The binder, an antibody Fv, covers a patch of strands and adjoining loops where aromatic side chains lie among charged and polar ones. This surface belongs to a disease resistance R13L4/SHOC-2-like LRR domain-containing protein from the 50 kb inversion clade, possibly shown as just one domain. Every structure and effect on binding here is computed, not measured.

Target: MEEKVKELLQNCPKLQLPCLPSVKDLTVWYCSNEQLKSISNLNALNQLHLCDSDQVSCFPEGMMNNMTSLATLHIYSFRELKELPSDITKLTALSHLRISNCGKLECLPEQGWERLSSLRQLSIIECKSLGSLPDGVRHFTSIFDY

Starting binder: VH: EVQLVESGGGLVQPKGSLKLSCAASGFPFSDFHMNWVRQAPGKGLEWVARILAEWLDYVTYYADSVKDRFTISRDDSQSMLYLQMNNLKTEDTAMYYCVRSPFEYWGQGTSVTVSS VL: DIQMTQSPASLSASVGETVTITCRASGNLNTGVAWFQQKQGKSPQLLVYNTKNLEDGVPSRFSGSGSGTQYSLKINSLQPEDFGSYYCQHKNYNSVTFGGGTKLEIK

In silico complex, binder last:
């Protein structure tokens, strides 16, 4: 239910995230690095939506290592984000990746994109500082809009 | 370039209804959360409503002052945002702005006057 | 809900002066504030996000600061194009709150 995800942000701040270990669909608004660290152990996640962070310039080390079931990742309006972690290429179940309105994002990981064998859609939208795509992302037949 | 163009404002009597539209262009509209913000003449800004993008199931939120009277909606195939306003009151008189989250792009506004 | 109290409600200043506008929150803000400028007859424009980060194209004479419940926008060396109204903003996932505004008039 949508209110469980939203109440996690209001009623269960980062200190109470472990009380939802089986959550499959999580939306986090205005997140900090501390909140990102707290979700790294939610290994049942299928969908993760990260919305409107003005603070995060880089993701915590190893955050994505345990997200073995994650199929959908959307990073929306991370205005200070400068790079994605190389860990993103460890999300082998990932089918949809969207990165929207991350105006300071300068680069994507250079290596590992071929390991994302389930990836069907890669969307990079309004990321004005991104100069080029790595060769690995150009091999996806379903890549569009950047 | 991002453009938001509101329309549908006008003069309406109390208890009447009006539907505002916002035509969006220059960005992939379906990916973005959208808002209405209003400003009564000579007054400050008041957030009215938000509708989330499809990837968050079009969830809506409303200010208490308009809850149960206003309905925000969108048509992603036409890149349109709407605000249906029912049971209008004189205090709803304002300029209404279409705003893309996270509030970096604003339309020019459309004026609504509720008066008998 | 968080309420935002903005002061002063209006102020007059001369070109070249430095002015400070303040915004007080009814509770601690984890996400900081944004500041908007609205020139007469125009829609608002984002100046500052996350308390102190300038939006692209905003002159460096603008600066934001604050934490917790107290936030400020400072305009150094006021220019004629700076007159208008200024609003602080706090956002939550389900609601958005603006301060009452400050009308800045150039003498």
């Amino acid at each position: 239910m949508e209110e469980k995800v939203k109440e996690l942000l209001q009623n269960c701040p980062k200190l109470q995230l472990p009380c939802l270990p089986s959550v499959k669909d999580l939306t986090v608004w205005y997140c900090s690095n501390e909140q990102l660290k707290s979700i790294s152990n939610l290994n049942a996640l299928n969908q993760l939506h990260l919305c409107d962070s003005d603070q995060v310039s880089c993701f915590p080390e190893g955050m994505m290592n345990n997200m073995t079931s994650l199929a959908t990742l959307h990073i929306y309006s991370f205005r200070e984000l400068k790079e994605l972690p190389s860990d993103i290429t460890k999300l082998t179940a990932l089918s949809h990746l969207r990165i929207s309105n991350c105006g300071k994002l300068e680069c994507l990981p250079e290596q590992g994109w071929e390991r994302l064998s389930s990836l069907r859609q890669l969307s990079i939208i309004e990321c004005k500082s991104l100069g080029s795509l790595p060769d690995g992302v150009r091999h996806f037949t379903s890549i569009f809009d950047y | 370039e991002v453009q938001l163009v509101e329309s549908g404002g006008g003069l309406v009597q109390p208890k009447g209804s009006l539907k505002l539209s916002c035509a969006a262009s220059g960005f992939p509209f379906s990916d973005f959360h959208m808002n209405w913000v209003r400003q009564a003449p000579g007054k400050g800004l008041e957030w009215v409503a938000r509708i989330l993008a499809e990837w968050l199931d079009y969830v809506t939120y409303y200010a208490d002052s308009v809850k149960d009277r206003f309905t925000i909606s969108r048509d992603d195939s036409q890149s349109m945002l709407y605000l249906q306003m029912n049971n209008l009151k004189t205090e709803d008189t304002a300029m209404y702005y279409c705003v893309r989250s996270p509030f970096e792009y604003w339309g020019q506004g459309t004026s609504v006057t509720v008066s008998s | 809900d968080i309420q935002m109290t903005q002061s002063p409600a209006s102020l007059s200043a001369s070109v070249g002066e430095t002015v400070t506008i303040t915004c007080r929150a009814s509770g601690n803000l984890n996400t900081g504030v944004a500041w908007f400028q609205q020139k007469q007859g125009k829609s608002p424009q984002l100046l500052v996000y996350n308390t102190k980060n300038l939006e692209d194209g905003v002159p460096s004479r603008f600066s934001g600061s604050g934490s917790g419940t107290q936030y400020s926008l400072k305009i150094n060396s006021l220019q004629p194009e700076d007159f208008g109204s200024y609003y602080c903003q706090h956002k939550n996932y389900n609601s958005v709150t603006f301060g009452g505004g400050t009308k800045l008039e150039i003498k």

H: and L: mark the binder's heavy and light chains, and target residues have no prefix. Numbering runs sequentially along each chain. Each candidate is built on, and compared with, the current lead, initially the starting binder.

## Candidate 1

Say we engineer in H:S101->T, L:Y49->W, L:N50->H and L:N92->S. Gain, loss, or no real change in binding?

Prediction: A large loss.

In the lead, H:S101 hydrogen-bonds through its backbone to Y76, L:Y49 touches D54 and R79 and bonds to E80, L:N50 bonds to the D54 backbone, and L:N92 grazes Y30. The candidate cannot be placed reliably on the target, so its contacts and the cause remain unknown.

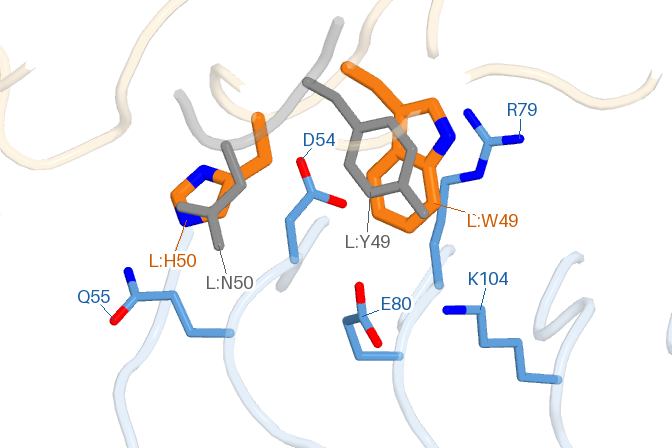
L:Y49->W and L:N50->H near D54, R79 and E80, with old side chains gray, new ones orange and target residues blue. The close-ups each come from a single predicted structure, whose polar contacts are dashed; only those that persist from model to model count as bonds in the text.

## Candidate 2

Tell me plainly, does L:V96->I help or harm binding?

Prediction: Neither, really.

Neither side chain keeps in touch with the target, so the extra methylene probably has little to offer.

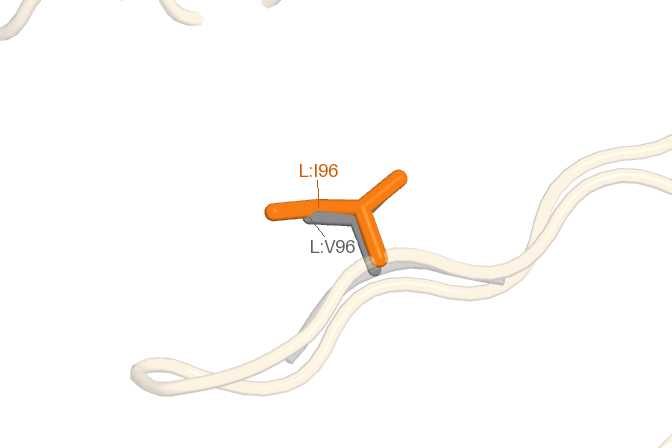
L:V96->I, with no target residue near enough to draw.

## Candidate 3

Is binding worse or better with H:R50->Y, H:L56->Y, L:Y49->E and L:N50->Y?

Prediction: Much worse, most likely.

H:Y56 extends leucine's contacts to C51 and H74, but neighboring H:W55 loses C51 and Y76, suggesting crowding. L:E49 pairs with R79, yet gives up the E80 bond and sits near the equally negative D54. L:Y50 trades the D54 backbone bond for one to Q55, while H:50 stays peripheral. The blame cannot be divided.

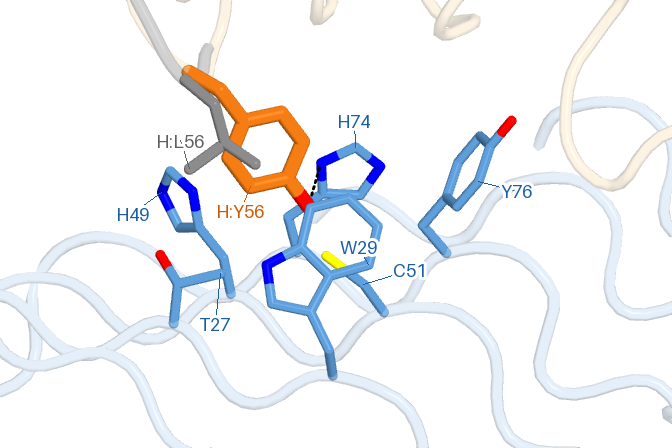
H:L56->Y beside T27, H49, C51 and H74.

## Candidate 4

Should H:H33->F be avoided?

Prediction: No, it boosts binding.

In CDR-H1, phenylalanine keeps histidine's contacts with W29 and Y76, including the backbone hydrogen bond, and also reaches C51. A less polar ring plausibly suits these aromatic surroundings. This becomes the current lead.

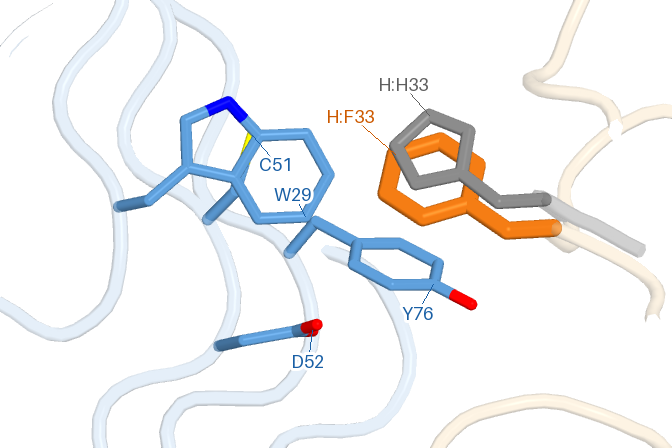
H:H33->F among W29, C51 and Y76.

## Candidate 5

Suppose we introduce H:P102->R. Does binding gain, lose or hold?

Prediction: No real change.

The CDR-H3 proline only brushes the target. Arginine forms salt bridges with D52 and D54 and hydrogen-bonds to S77, but H:F32 loses Y76 and H:E104 loses its bond to N101. Those losses, or the cost of immobilizing a flexible side chain, may cancel the benefit.

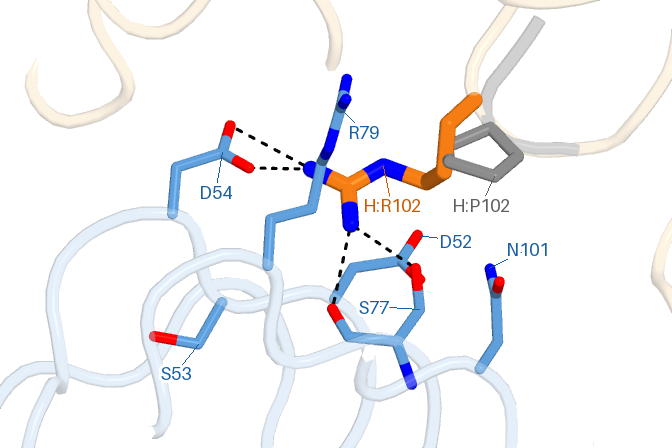
H:P102->R near D52, D54, S77 and R79.

## Candidate 6

Put plainly, does H:D31->E help or harm?

Prediction: Neither.

Both acids form a salt bridge with R98 and touch I125. The longer glutamate also lies against R98, but the charge pairing is unchanged, which may explain the tie.

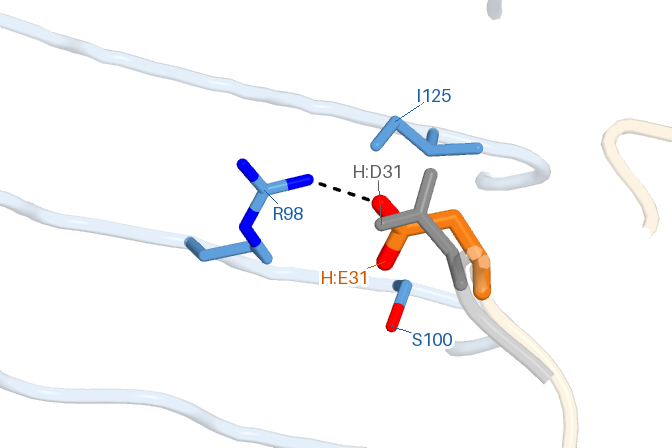
H:D31->E beside R98, S100 and I125.

## Candidate 7

Can you tell me whether binding gets worse or better with H:L56->V, L:N30->E, L:T31->L and L:Y93->H?

Prediction: Worse, most likely.

The shorter H:V56 loses H49 and only skims T27. L:H93 retains Q10 and W29 but loses L8. L:E30 reaches P13, and L:L31 meets Y30 as threonine did. Reduced packing at H:56 or L:93 could be responsible, though neither is isolated.

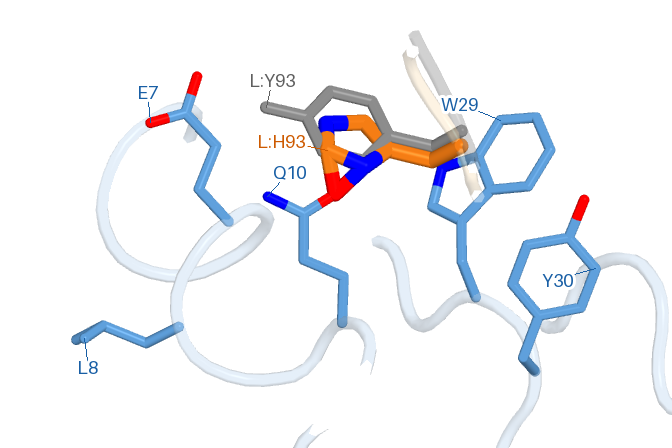
L:Y93->H near L8, Q10 and W29.

## Candidate 8

Should L:K91->V be avoided?

Prediction: Not necessarily; it is neutral.

Valine rests against Y30 as lysine does, suggesting that this CDR-L3 contact needs no positive charge. The lead stays.

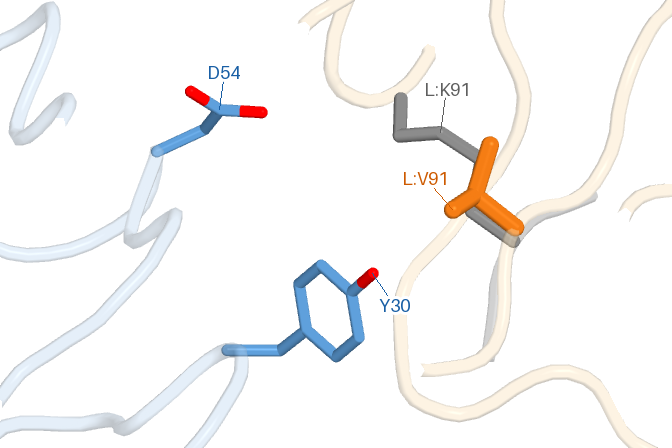
L:K91->V near Y30 and D54.

## Candidate 9

Say we engineer in H:G26->L. Gain, loss, or no real change?

Prediction: No real change.

Glycine lies at the fringe near E126, and leucine finds no lasting partner. The added bulk apparently falls outside the interface.

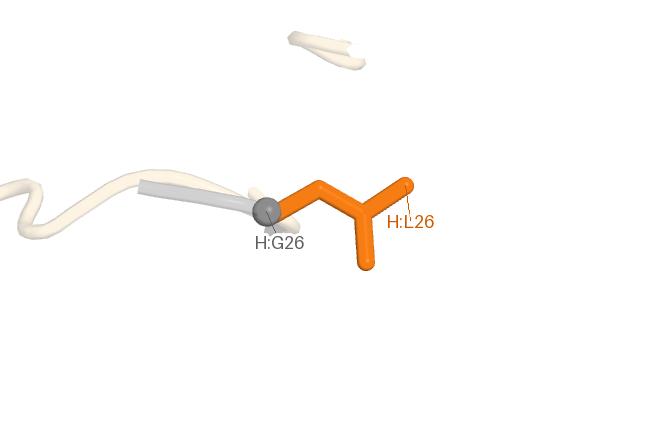
H:G26->L, with no target residue within drawing range.

## Candidate 10

Does H:L56->D help or harm binding?

Prediction: It harms.

The CDR-H2 leucine lies against T27 and H49, and aspartate exchanges that packing for a hydrogen bond to H49. The bond probably cannot repay the lost nonpolar contact and the cost of stripping water from a charge.

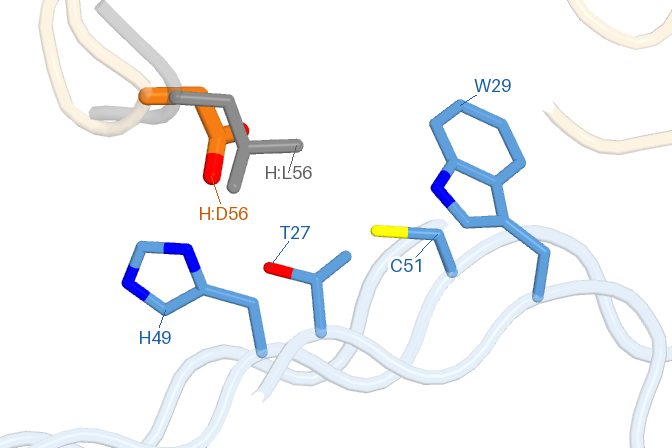
H:L56->D beside T27, W29 and H49.

## Candidate 11

Is binding worse or better with L:N92->A?

Prediction: Most likely neither.

Asparagine hydrogen-bonds to Q10, whereas alanine merely grazes N11 and Y30. That bond seems dispensable, perhaps because water serves Q10 equally well.

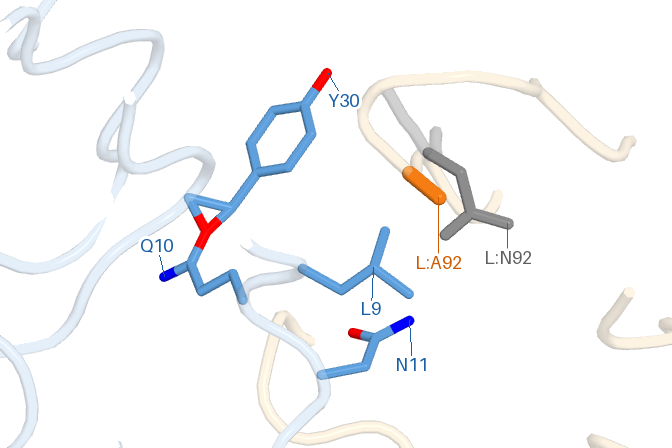
L:N92->A near Q10, N11 and Y30.

## Candidate 12

Should the combination of H:F32->L, H:L56->Y, L:N30->Y and L:T31->A be avoided?

Prediction: Yes, binding drops sharply.

H:Y56 again bonds to H74, and H:W55 again suffers, this time losing H49, H74 and Y76. H:L32 lets go of E126, L:A31 loosens its hold on Y30, and L:Y30 settles against N11 and P13. The repeat suggests that tyrosine displaces the tryptophan, although other replacements accompany it both times.

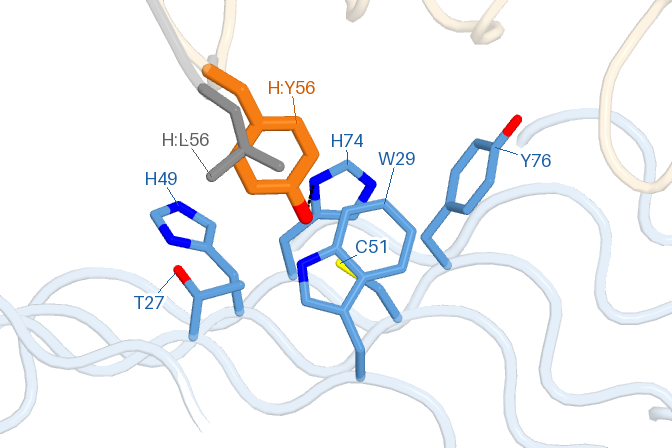
H:L56->Y near H49, C51, H74 and Y76.

## Candidate 13

Suppose we introduce H:F27->K, H:D31->S, H:F32->Y and H:L52->W. Gain, loss, or no real change?

Prediction: Loss.

H:S31 cannot keep the salt bridge with R98, and H:Y32 gains a bond to E126 but leaves Y76. H:K27 moves against E126, while H:W52 preserves the W29 contact. The missing charge pair and aromatic contact are plausible causes, untested separately.

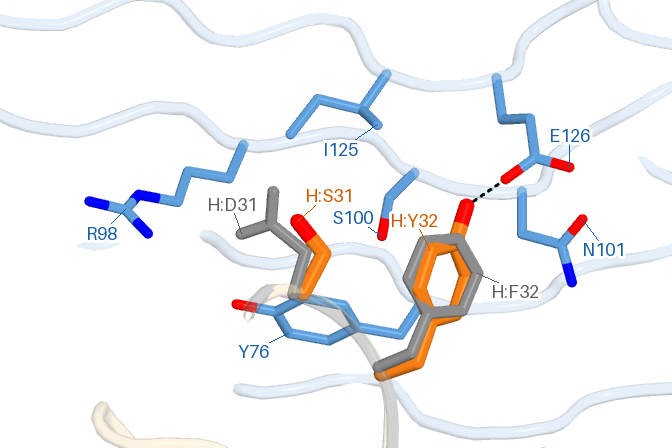
H:F32->Y and H:D31->S near Y76, R98 and E126.

## Candidate 14

Tell me plainly, do H:P28->T, H:F33->H, H:E104->D and L:T31->G together help or harm?

Prediction: They harm.

Restoring histidine removes the C51 contact and undoes candidate 4's predicted gain, so it probably contributes. The others also give up contacts: H:T28 with E126, the shorter H:D104 its bond to N101, and L:G31 with Y30.

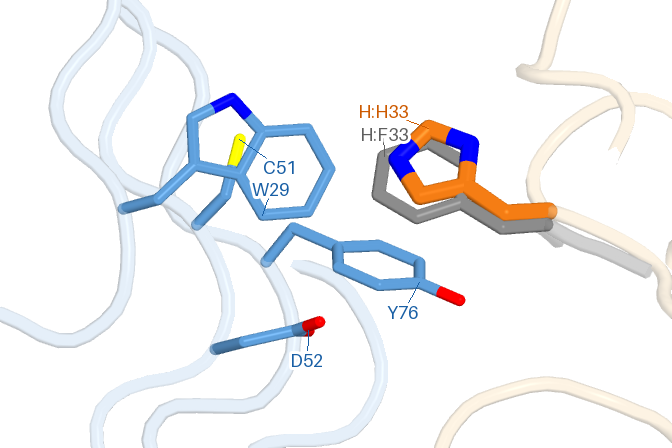
H:F33->H among W29, C51 and Y76.

## Candidate 15

Does binding get worse or better with H:F27->S?

Prediction: Most likely neither.

Serine hydrogen-bonds to E126, which phenylalanine hardly reaches. A bond at this edge of the site apparently adds little.

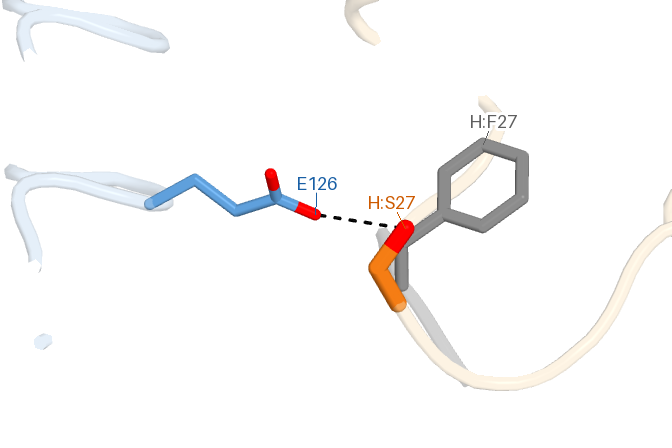
H:F27->S beside E126.

## Candidate 16

Should the combination of H:P28->A, H:D31->E, H:L52->F and H:P102->R be avoided?

Prediction: No, it boosts binding.

H:R102 again bridges to D52 and D54 and bonds to S77. H:E31 keeps R98 and now also hydrogen-bonds to H74 and S100. H:F52 puts a ring where leucine met W29, and H:A28 draws back from I125 and E126.

H:E31 and H:R102 are each neutral alone, so the gain may come from the other replacements or from the combination. Removing proline might, for example, let CDR-H1 seat the glutamate better. H:F33 loses C51, so that contact seems inessential. The whole set carries forward as the current lead.

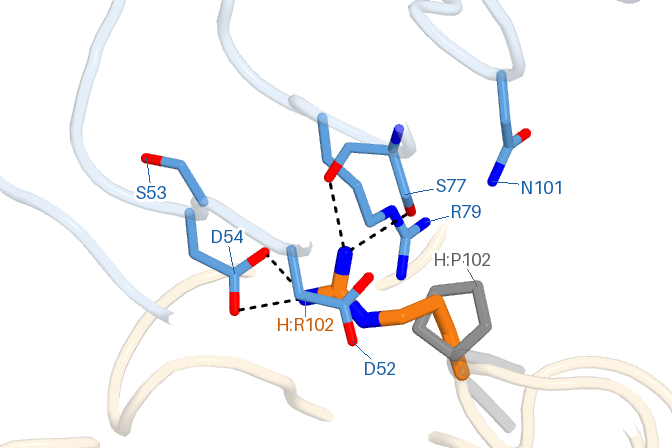
H:P102->R beside D52, D54, S77 and R79.

## Candidate 17

Say we engineer in L:K91->E. Gain, loss, or no real change?

Prediction: Gain.

In this lead, lysine only brushes Y30. Glutamate sits near D52, where matching charges should repel, so the target contacts do not explain the result. It might balance the positive charge that H:R102 brings to the same area, but that is conjecture. The replacement is kept.

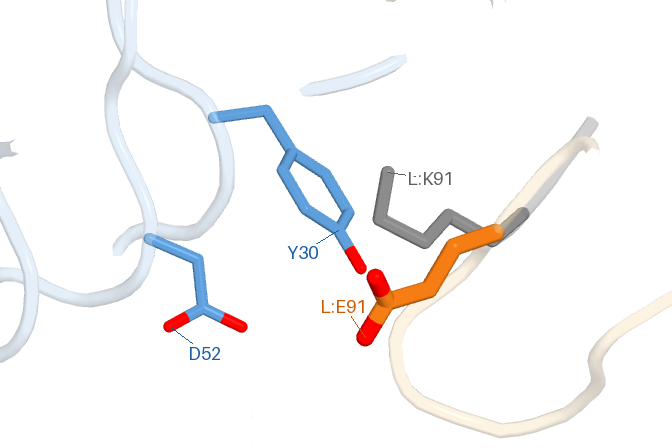
L:K91->E near Y30 and D52.

## What this target wants

Candidate 17 is the best design overall, with a confidently modelled interface and far better predicted binding than the start. It carries H:P28->A, H:D31->E, H:H33->F, H:L52->F, H:P102->R and L:K91->E.

Final binder: VH: EVQLVESGGGLVQPKGSLKLSCAASGFAFSEFFMNWVRQAPGKGLEWVARIFAEWLDYVTYYADSVKDRFTISRDDSQSMLYLQMNNLKTEDTAMYYCVRSRFEYWGQGTSVTVSS VL: DIQMTQSPASLSASVGETVTITCRASGNLNTGVAWFQQKQGKSPQLLVYNTKNLEDGVPSRFSGSGSGTQYSLKINSLQPEDFGSYYCQHENYNSVTFGGGTKLEIK

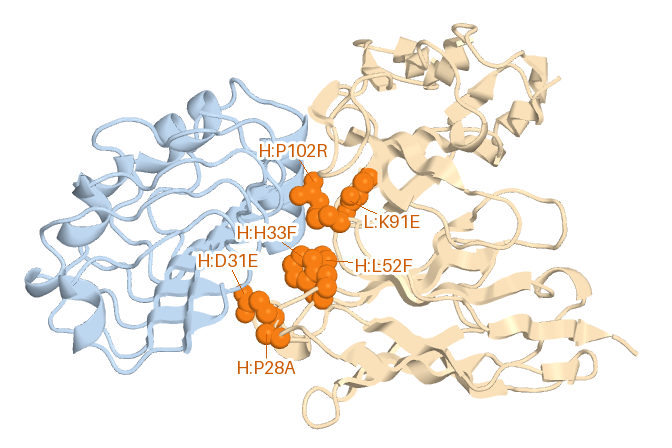
The whole final complex, with the target pale blue, the binder pale orange and side chains that differ from the start as orange spheres.

The predictions favor an aromatic cluster over the target's strands. Phenylalanine at H:33, against W29 and Y76, has direct support. H:F32, H:F52 and H:W55 complete the cluster, though none is tested alone. Beside them, H:56 does best with leucine against T27 and H49.

Around this cluster, the favored design places an acid at H:31 for R98 and arginine at H:102 for D52 and D54, the arginine appearing in a predicted gain only alongside other replacements. It retains L:Y49 and L:N50 against D54, R79 and E80, and prefers glutamate to lysine at L:91 for reasons that remain unclear.

The predictions argue against aspartate at H:56. Less directly, they discourage valine or tyrosine there, removing the acid at H:31, and replacing L:Y49 and L:N50 together. The single replacements tried at H:26, H:27, L:92 and L:96 offer little predicted benefit, even where a hydrogen bond is added.